Designing a nanobody against a flavodoxin-like protein

The target is a flavodoxin-like domain-containing protein from unclassified Clostridia.

Target sequence: MKILIAYYSKTGNTQFVAEKLAEELSKENTVEVKKIELKKPLGIFKGSWEAIRGKEPEILDLGISPADYDMVCIGCPIWAFNPHPAFNSIVSQCGSLSGIKTAVFATHGGQKKNALGKMVERVKDKGAEKVLYADFMVEDKEKTARKIESFAINLLSGF

Starting nanobody, numbered sequentially along the chain: QVQLVESGGGSVQAGGSLRLSCVASGDLSGYNWRGWFRQAPGKEREGVAALITSSGTTYYADSVKGRFTVSLDNAKNTVYLQMNSLKPEDTALYYCAAIRLLGLDEGQPVLSYYWGQGTQVTVSA

Modelled complex:
């Protein structure tokens, strides 16, 4: 399969998960990893408000076309119990996800609430049908590594 | 024990005004946000306005910008929401919140909330 992993990461935690997931998937697939950048950095207070409001900040255009891939995985950190606002912008830029295997993933320190449910809802609004998802707790690196491996297996067999 | 008590809700006709108050009691050390949220029947709770107590910086939902004003009286430990030019769409249960940034867990904000019990605002056409 040709797999896209697109993600936003502020501190490197989501980047770590994305890179490890890419390593596992690349064993038998072609994987492209794209780090998404904001046009303007979001500070903690404004970023938390925008996460609470579900805003879509401007991102640098990296030319994402989901139609070029068999699978698209989109990741971000959780801010203020919501997906980071950059996730909303990535999904908005994607266009249609109809007929494309779609997955979402999030990183957090234990405080996630229904952030994953909101992520799944957004990609379904773009036409994704069955959406696989996972969350990763950054402080427990050994559990995180095992969960990334399990998620990779599920992505290859669970659609 | 921290308590937040809202008041000032009620019924008003469209175009009218209301002023909500939220009196905080107890130890709010580190709870440097004050916010107003609302929940209409069958809808999720949404953020309406917020204020950072140390800087006075305010944030508003786009739907209320120019009509609503959040403010704080430190001496009375009271946050206000002045609601002008009210519309039927503003009908909701309004909650006050005190919010603490517990810290950055790997640069990711982790928040803690105290909530009031809510005060009803009803705007008739």
């Amino acid at each position: 399969m040709k797999i896209l992993i697109a993600y936003y990461s502020k501190t490197g935690n989501t980047q770590f998960v994305a890179e490890k997931l890419a390593e596992e998937l690349s064993k038998e697939n072609t994987v492209e990893v794209k780090k998404i950048e904001l046009k303007k950095p979001l500070g903690i207070f404004k970023g938390s408000w925008e996460a609470i409001r579900g805003k879509e900040p401007e991102i640098l255009d990296l030319g994402i076309s989901p139609a070029d891939y068999d699978m698209v995985c989109i990741g971000c950190p959780i801010w203020a119990f919501n997906p980071h606002p950059a996730f909303n912008s990535i999904v908005s830029q994607c266009g249609s996800l109809s007929g494309i295997k779609t997955a979402v993933f999030a990183t957090h320190g234990g405080q996630k609430k229904n952030a994953l449910g909101k992520m799944v809802e957004r990609v379904k609004d773009k036409g994704a049908e069955k959406v696989l998802y996972a969350d990763f707790m950054v402080e427990d690196k050994e559990k995180t590594a095992r969960k990334i491996e399990s998620f990779a297996i599920n992505l290859l067999s669970g659609f | 024990q921290v308590q937040l008590v809202e008041s000032g809700g009620g019924s008003v006709q469209a175009g009218g005004s209301l002023r909500l108050s939220c009196v905080a009691s107890g130890d709010l050390s580190g709870y440097n946000w004050r916010g107003w949220f609302r929940q209409a029947p069958g809808k999720e709770r949404e953020g309406v306005a917020a204020l950072i107590t140390s800087s006075g910086t305010t944030y508003y939902a786009d739907s209320v910008k120019g009509r609503f004003t959040v403010s704080l009286d430190n001496a009375k430990n009271t946050v206000y929401l002045q609601m002008n030019s009210l519309k039927p769409e503003d009908t909701a249960l309004y909650y006050c919140a005190a919010i603490r940034l517990l810290g950055l867990d790997e640069g990711q904000p982790v928040l803690s909330y105290y909530w009031g019990q809510g005060t009803q605002v009803t705007v008739s056409a």

All structures and binding outcomes here are computed predictions, and none has been measured.

1. Variant Y59->H is predicted to lower affinity. In the starting binder, Y59 of CDR2 rests against K46 and W49 on a target helix. Histidine offers a smaller, more polar ring, which may cover these side chains less well. The variant cannot be placed reliably on the target, and Y59 stays.

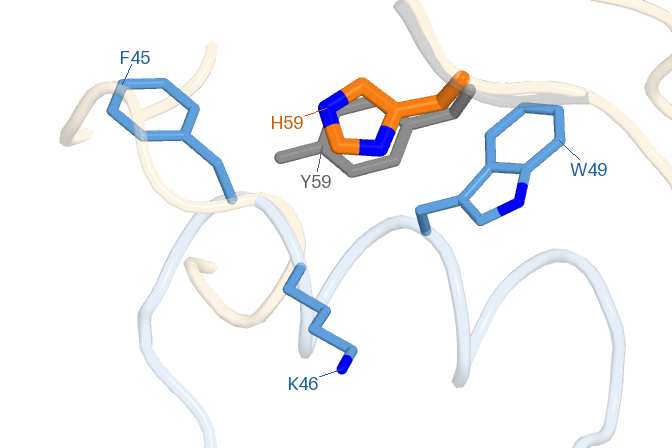
Y59->H is laid onto the earlier pose beside target F45, K46 and W49, with the old side chain gray, the new one orange and target residues blue. Here and below, any dashes link polar atoms that lie close in one sampled model; the discussion ignores those that don't recur across predictions.

2. Against the target, G107->N is predicted to perform worse than the best design so far, which is still the starting nanobody. G107, in the binder's CDR3, only grazes target T11 and W79. Asparagine adds a polar side chain and restricts the backbone, but the modelled complex is too uncertain for contacts to explain the loss. Glycine is kept.

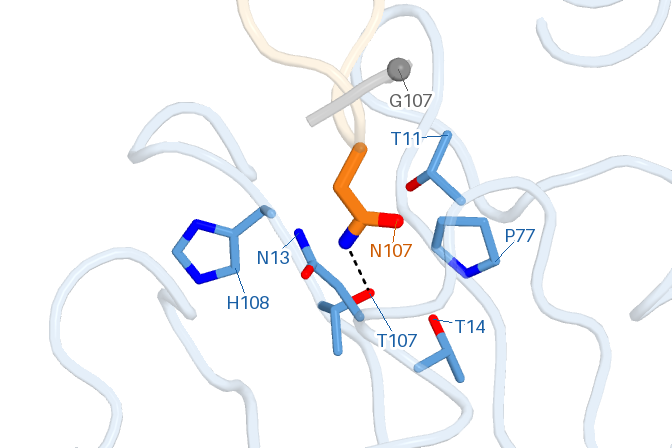
G107->N is shown with target T11, N13, T14, P77, T107 and H108.

3. With E106->D + G107->V + L111->F, predicted binding is diminished. In CDR3, E106 and G107 make only glancing contacts near target T11, while L111 leans on target A80. The replacements shorten an acid and add bulk at the other two positions. No dependable binding geometry emerges, so none can be singled out, and all are dropped.

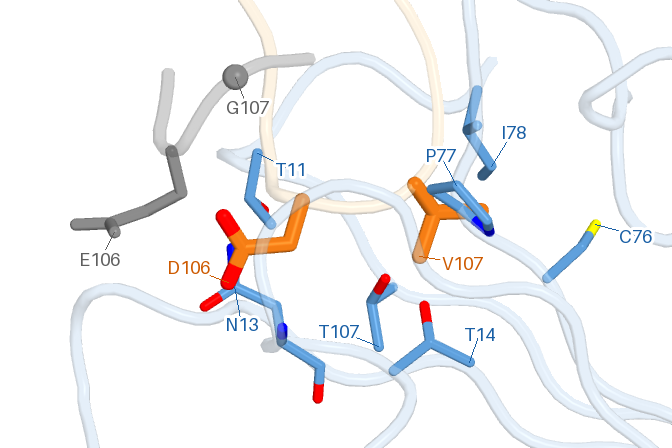
E106->D and G107->V are laid onto the earlier pose near target T11, N13, T14 and P77.

4. If I52->V is tested, it is expected to come out ahead of the best design so far. This CDR2 position meets target F45 with either side chain, so valine keeps the hydrophobic contact with one carbon fewer. Elsewhere, binder N32 reaches F45 and the backbone of binder G107 hydrogen-bonds to target W79, while binder Q108 loses contact with target P77. The smaller residue may let the binder settle more closely around F45. V52 is carried forward.

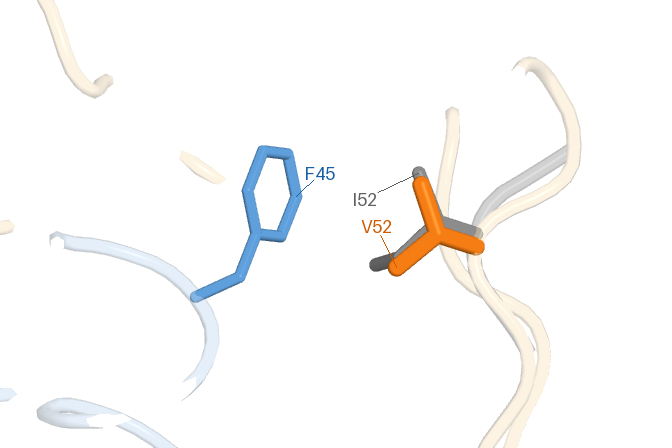
Binder I52->V is shown beside target F45.

5. E106->D + Q108->E is predicted to leave the binder's hold looser than in the best design so far. In CDR3, D106 forms hydrogen bonds with target T11 and N13, where E106 hardly touched the target. However, E108 gives up the glutamine's hydrogen bond to target T107 and its contact with H108, lying against P77 instead. The bond from binder G107 to target W79 also disappears. These losses may outweigh the gains, and neither replacement is kept.

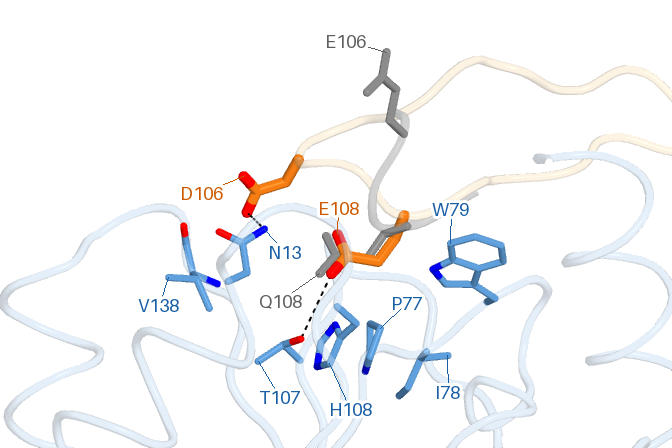
Q108->E and E106->D are shown with target N13, P77, W79, T107 and H108.

6. Variant L101->F + Q108->N is predicted to lower affinity sharply. Both positions lie in CDR3, where L101 fits against the hydrophobic target pair I44 and F45, and Q108 hydrogen-bonds to target T107. A rigid ring may crowd the first site, and a shorter amide may fall short of the second. Neither idea can be checked, because the variant has no trustworthy placement. Both are discarded.

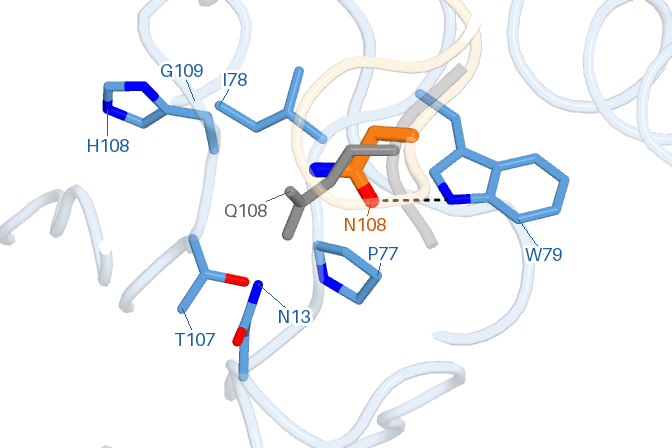
Q108->N is shown with target N13, P77, W79, T107 and H108.

7. Against the target, W33->R + Y59->Q + L111->F is predicted to perform far worse than the best design so far. W33 in CDR1 covers target F45, S48 and W49, and Y59 covers F45, K46 and W49. Putting charged or polar chains in place of both rings plausibly strips this helix of much of its nonpolar cover. F111 also adds bulk where leucine met target A80. The resulting complex is poorly defined, and the set is rejected.

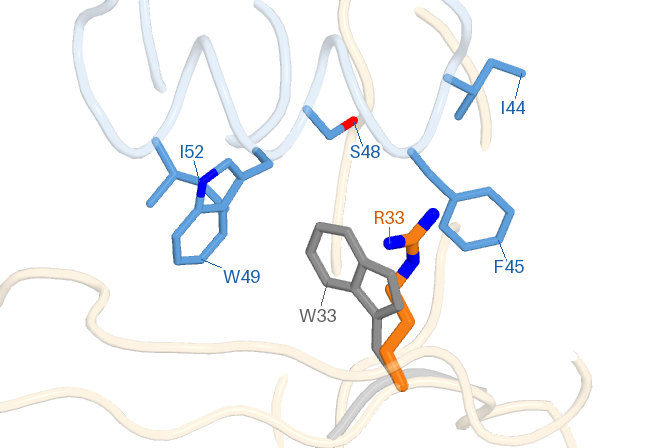
W33->R is laid onto the earlier pose beside target I44, F45, S48, W49 and I52.

8. With P109->V + L111->A, predicted binding is enhanced. In CDR3, V109 keeps the proline's contacts with target I44 and W79 and its backbone hydrogen bond with A80, and adds a backbone bond with I78. Unlike proline, valine has a backbone NH to donate, which suits pairing with a target strand. The small A111 touches target F81 as well as A80, and its backbone bonds to target Q111. Nearby, binder G107 gains a bond to target T11, and binder L101 trades target I44 for S48. Both replacements are carried forward, with their separate contributions unknown.

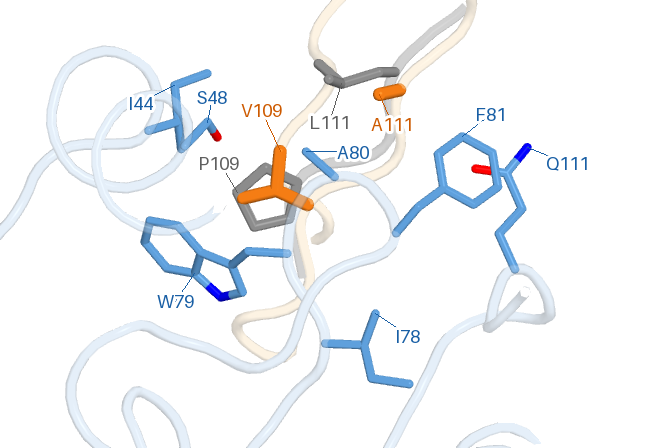
P109->V and L111->A are shown with target I44, I78, W79, A80, F81 and Q111.

9. If E106->Q + V109->T is tested, it is expected to fall far behind the best design so far. Binder E106 now lies against target N13 and bonds through its backbone to T11 and N13, and glutamine removes its charge. Threonine resembles valine in shape but brings a hydroxyl to the spot between target I44 and W79, where burying it could be costly. No reliable arrangement is found to distinguish these effects, so E106 and V109 stay.

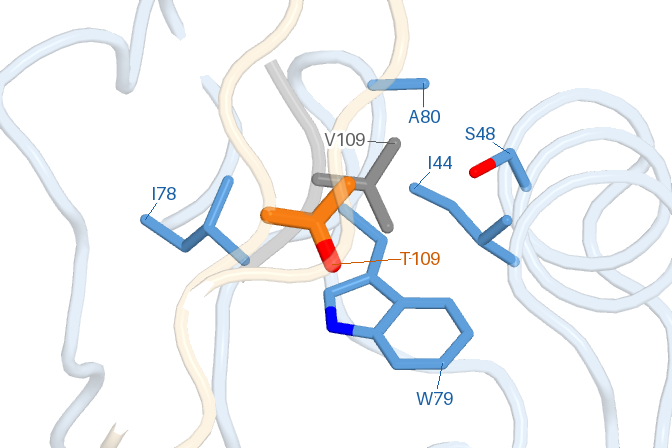
V109->T is shown with target I44, S48, I78, W79 and A80.

10. Y59->R + A111->W is predicted to leave the hold far looser than in the best design so far. Besides covering target F45, K46 and W49, binder Y59 now hydrogen-bonds to the K46 backbone. Arginine would bring a positive charge near that lysine, while tryptophan may not fit where alanine nestles against target A80 and F81. The binder's position becomes uncertain, and neither replacement is kept.

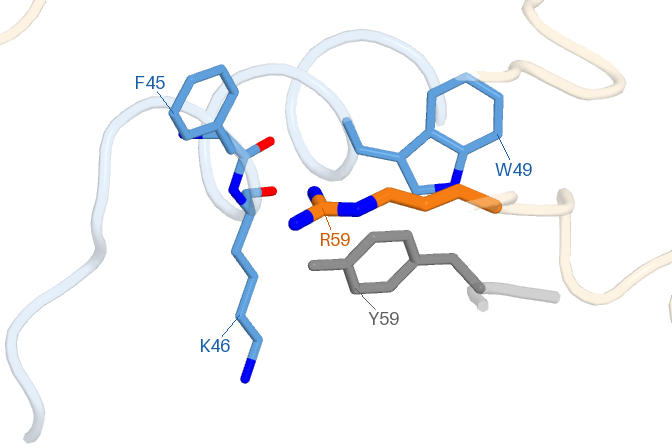
Y59->R is shown beside target F45, K46 and W49.

11. Variant Y59->H, now made on the binder carrying V52, V109 and A111, is predicted to lower affinity greatly. Again there is no credible placement. Because this replacement stands alone, the loss can be assigned to position 59. Histidine probably lacks the reach both to cover target F45 and W49 and to bond to the K46 backbone. Tyrosine remains.

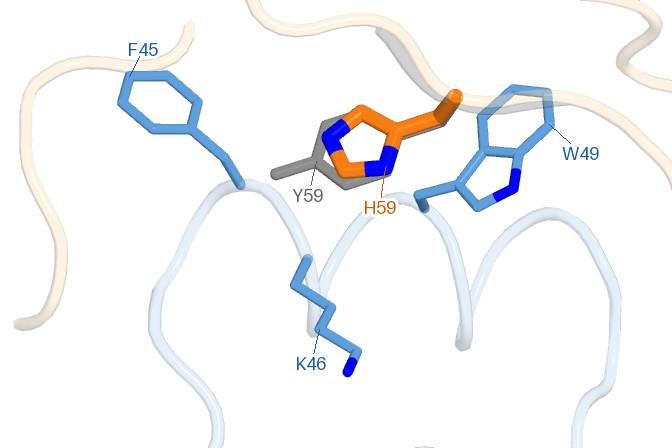
Y59->H is laid onto the earlier pose next to target F45, K46 and W49.

12. Against the target, L104->Y + Q108->E is predicted to perform better than the best design so far. In CDR3, L104 only brushes target G109, whereas Y104 lies against it and hydrogen-bonds to target E139. E108 retains the glutamine's bonds to target N13 and T107 and sits more snugly, adding close contacts with N13, P77 and V138. Binder V110 also reaches target G109. E108 lost the T107 bond in design 5, so its fit seems to depend on the surrounding loop. The pair is carried forward.

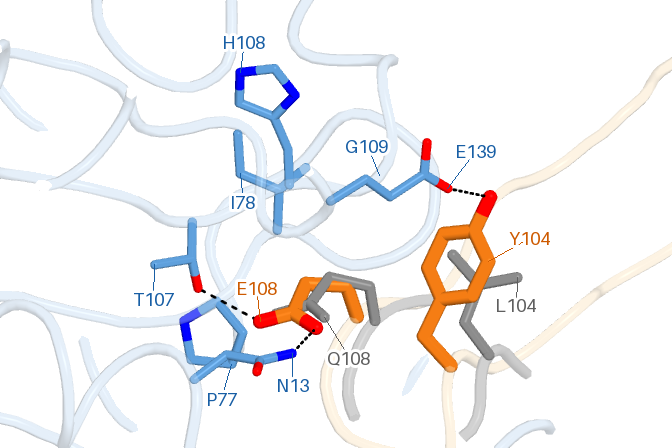
Q108->E and L104->Y are shown with target N13, P77, T107, H108, G109 and E139.

13. With T58->P + Y59->H, predicted binding is greatly diminished. Position 58 in CDR2 makes no lasting target contact as either residue. H59 merely grazes target F45, losing the tyrosine's contacts with K46 and W49. The binder shifts, so that its W33 leaves target S48 and W49 for I44 and its framework F37 meets F45 and W49. This suggests that Y59 helps set the orientation, although the proline may contribute to the shift. Both are dropped.

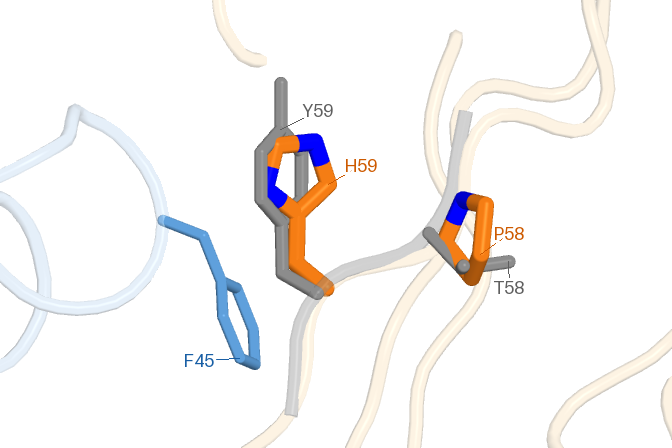
Y59->H and T58->P are shown with target F45, the old binder laid onto the new pose.

14. If G103->K + V109->I is tested, it is expected to come out far behind the best design so far. In CDR3, K103 lies against target I44, which glycine scarcely touched. I109 retains the valine's contacts with target I44 and W79 and its backbone bonds with I78 and A80. Binder Y104 and D105 even gain contacts, so the contacts do not explain the loss. Strain in the loop is one possibility, and G103 and V109 are retained.

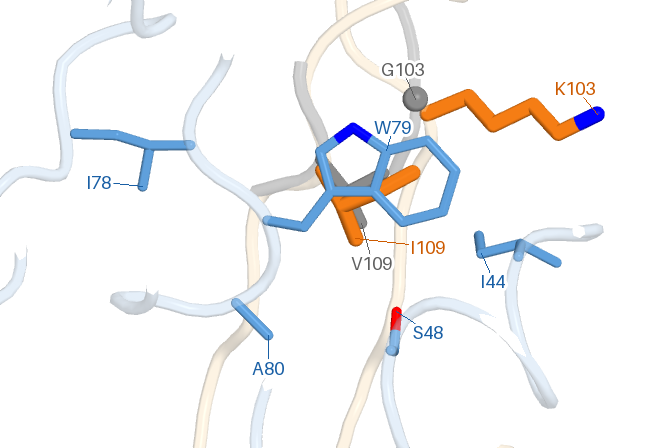
V109->I and G103->K are shown with target I44, S48, I78, W79 and A80.

15. Y59->H + E106->D + G107->N is predicted to leave the hold much looser than in the best design so far. D106 gives up the glutamate's salt bridge with target K10 but hydrogen-bonds to S9 and along the backbone from K10 to T14. N107 bonds to target N13, H108 and G109 instead of W79. Meanwhile, H59 keeps only a faint contact with target F45, and the binder shifts much as in design 13. The new polar bonds apparently cannot offset the disturbed grip on the helix, and the set is rejected.

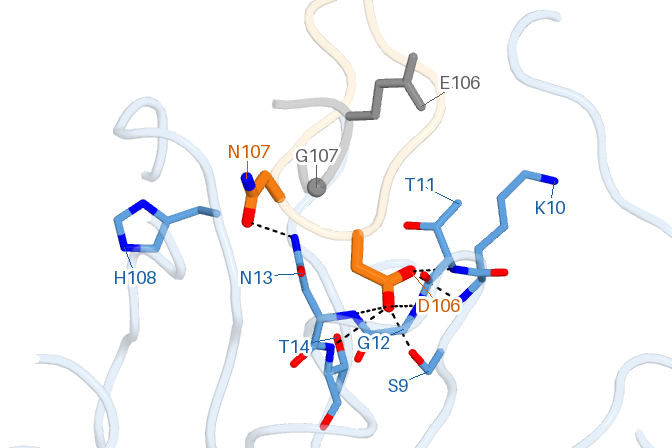
E106->D and G107->N are shown with target S9 through T14 and H108, the old binder laid onto the new pose.

16. Variant Y59->H + G107->N is predicted to lower affinity severely. It alters both the tyrosine covering target F45, K46 and W49 and the glycine whose backbone bonds to target W79, and it gives no well-defined complex. H59 alone caused a large predicted loss in design 11, so this result says little about N107. Neither is kept.

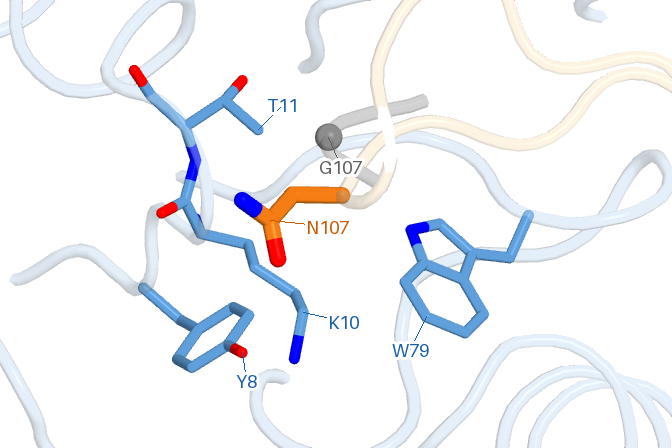
G107->N is laid onto the earlier pose near target Y8, K10, T11 and W79.

17. Against the target, W33->F + D105->G + G107->N is predicted to perform better than the best design so far. N107 keeps the backbone bond to target W79, while its amide hydrogen-bonds to S9, T14 and the backbone of K10 and T11. An amide, able to both donate and accept, suits this polar loop and helix tip. Where D105 only skimmed target T11, G105 bonds to it through the backbone. In CDR1, F33 retains target F45 but gives up S48, W49 and I52, and binder F37 picks up target I52. Since N107 alone was unfavorable in design 2, it may need the flexible G105 or other accumulated replacements. All three are kept, without separate credit.

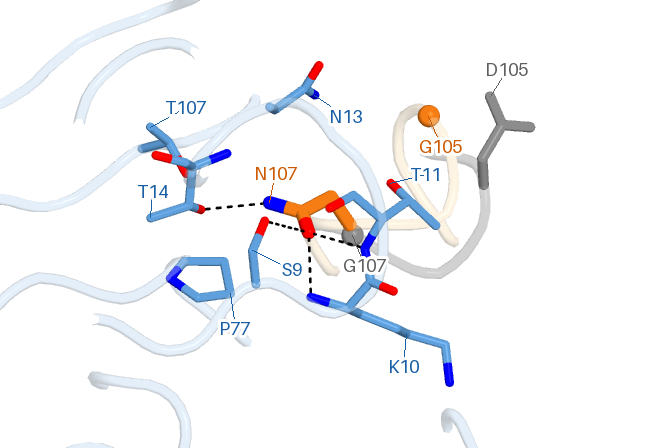
G107->N and D105->G are shown with target S9, K10, T11, N13, T14, P77 and T107.

The best design overall carries W33->F + I52->V + L104->Y + D105->G + G107->N + Q108->E + P109->V + L111->A. It is predicted to bind far better than the start, with a confidently modelled interface.

Final sequence: QVQLVESGGGSVQAGGSLRLSCVASGDLSGYNFRGWFRQAPGKEREGVAALVTSSGTTYYADSVKGRFTVSLDNAKNTVYLQMNSLKPEDTALYYCAAIRLLGYGENEVVASYYWGQGTQVTVSA

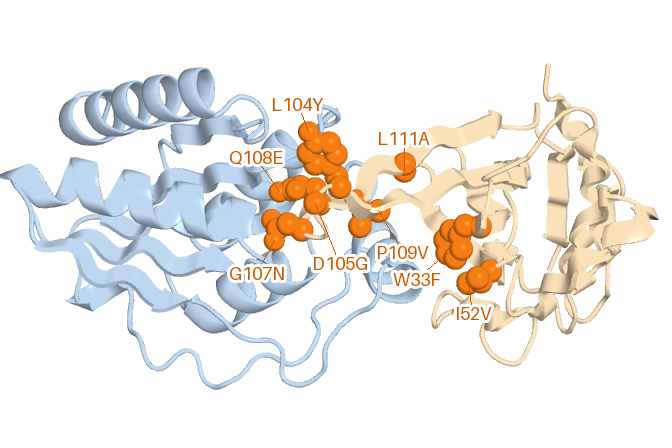
The final complex shows the target in pale blue and the binder in pale orange, with side chains that differ from the start as orange spheres.

The predictions favor aromatic and aliphatic cover for the target helix bearing I44, F45 and W49. Binder Y59 has the clearest support, since every design that replaces it fares worse. F33, V52 and L101 complete the cover, with valine preferred to isoleucine at 52. Binder E46 and D62 form salt bridges with target R53 and K55, although neither position was varied.

In CDR3, the predictions favor polar N107 and E108 facing the target's S9 to T14 segment and T107, with glycine at 105 and tyrosine at 104. They also favor V109, whose backbone pairs with target I78 and A80, and a small A111 against target A80 and F81. These preferences all come from combined replacements.

The predictions argue most firmly against histidine at binder position 59. More tentatively, they disfavor arginine or glutamine there, arginine at 33, large rings at 101 or 111, lysine at 103, replacing E106, asparagine at 108, and threonine or isoleucine at 109, each seen only in unfavorable combinations. Extra hydrogen bonds in CDR3 appear to help only while the hold on the helix is maintained.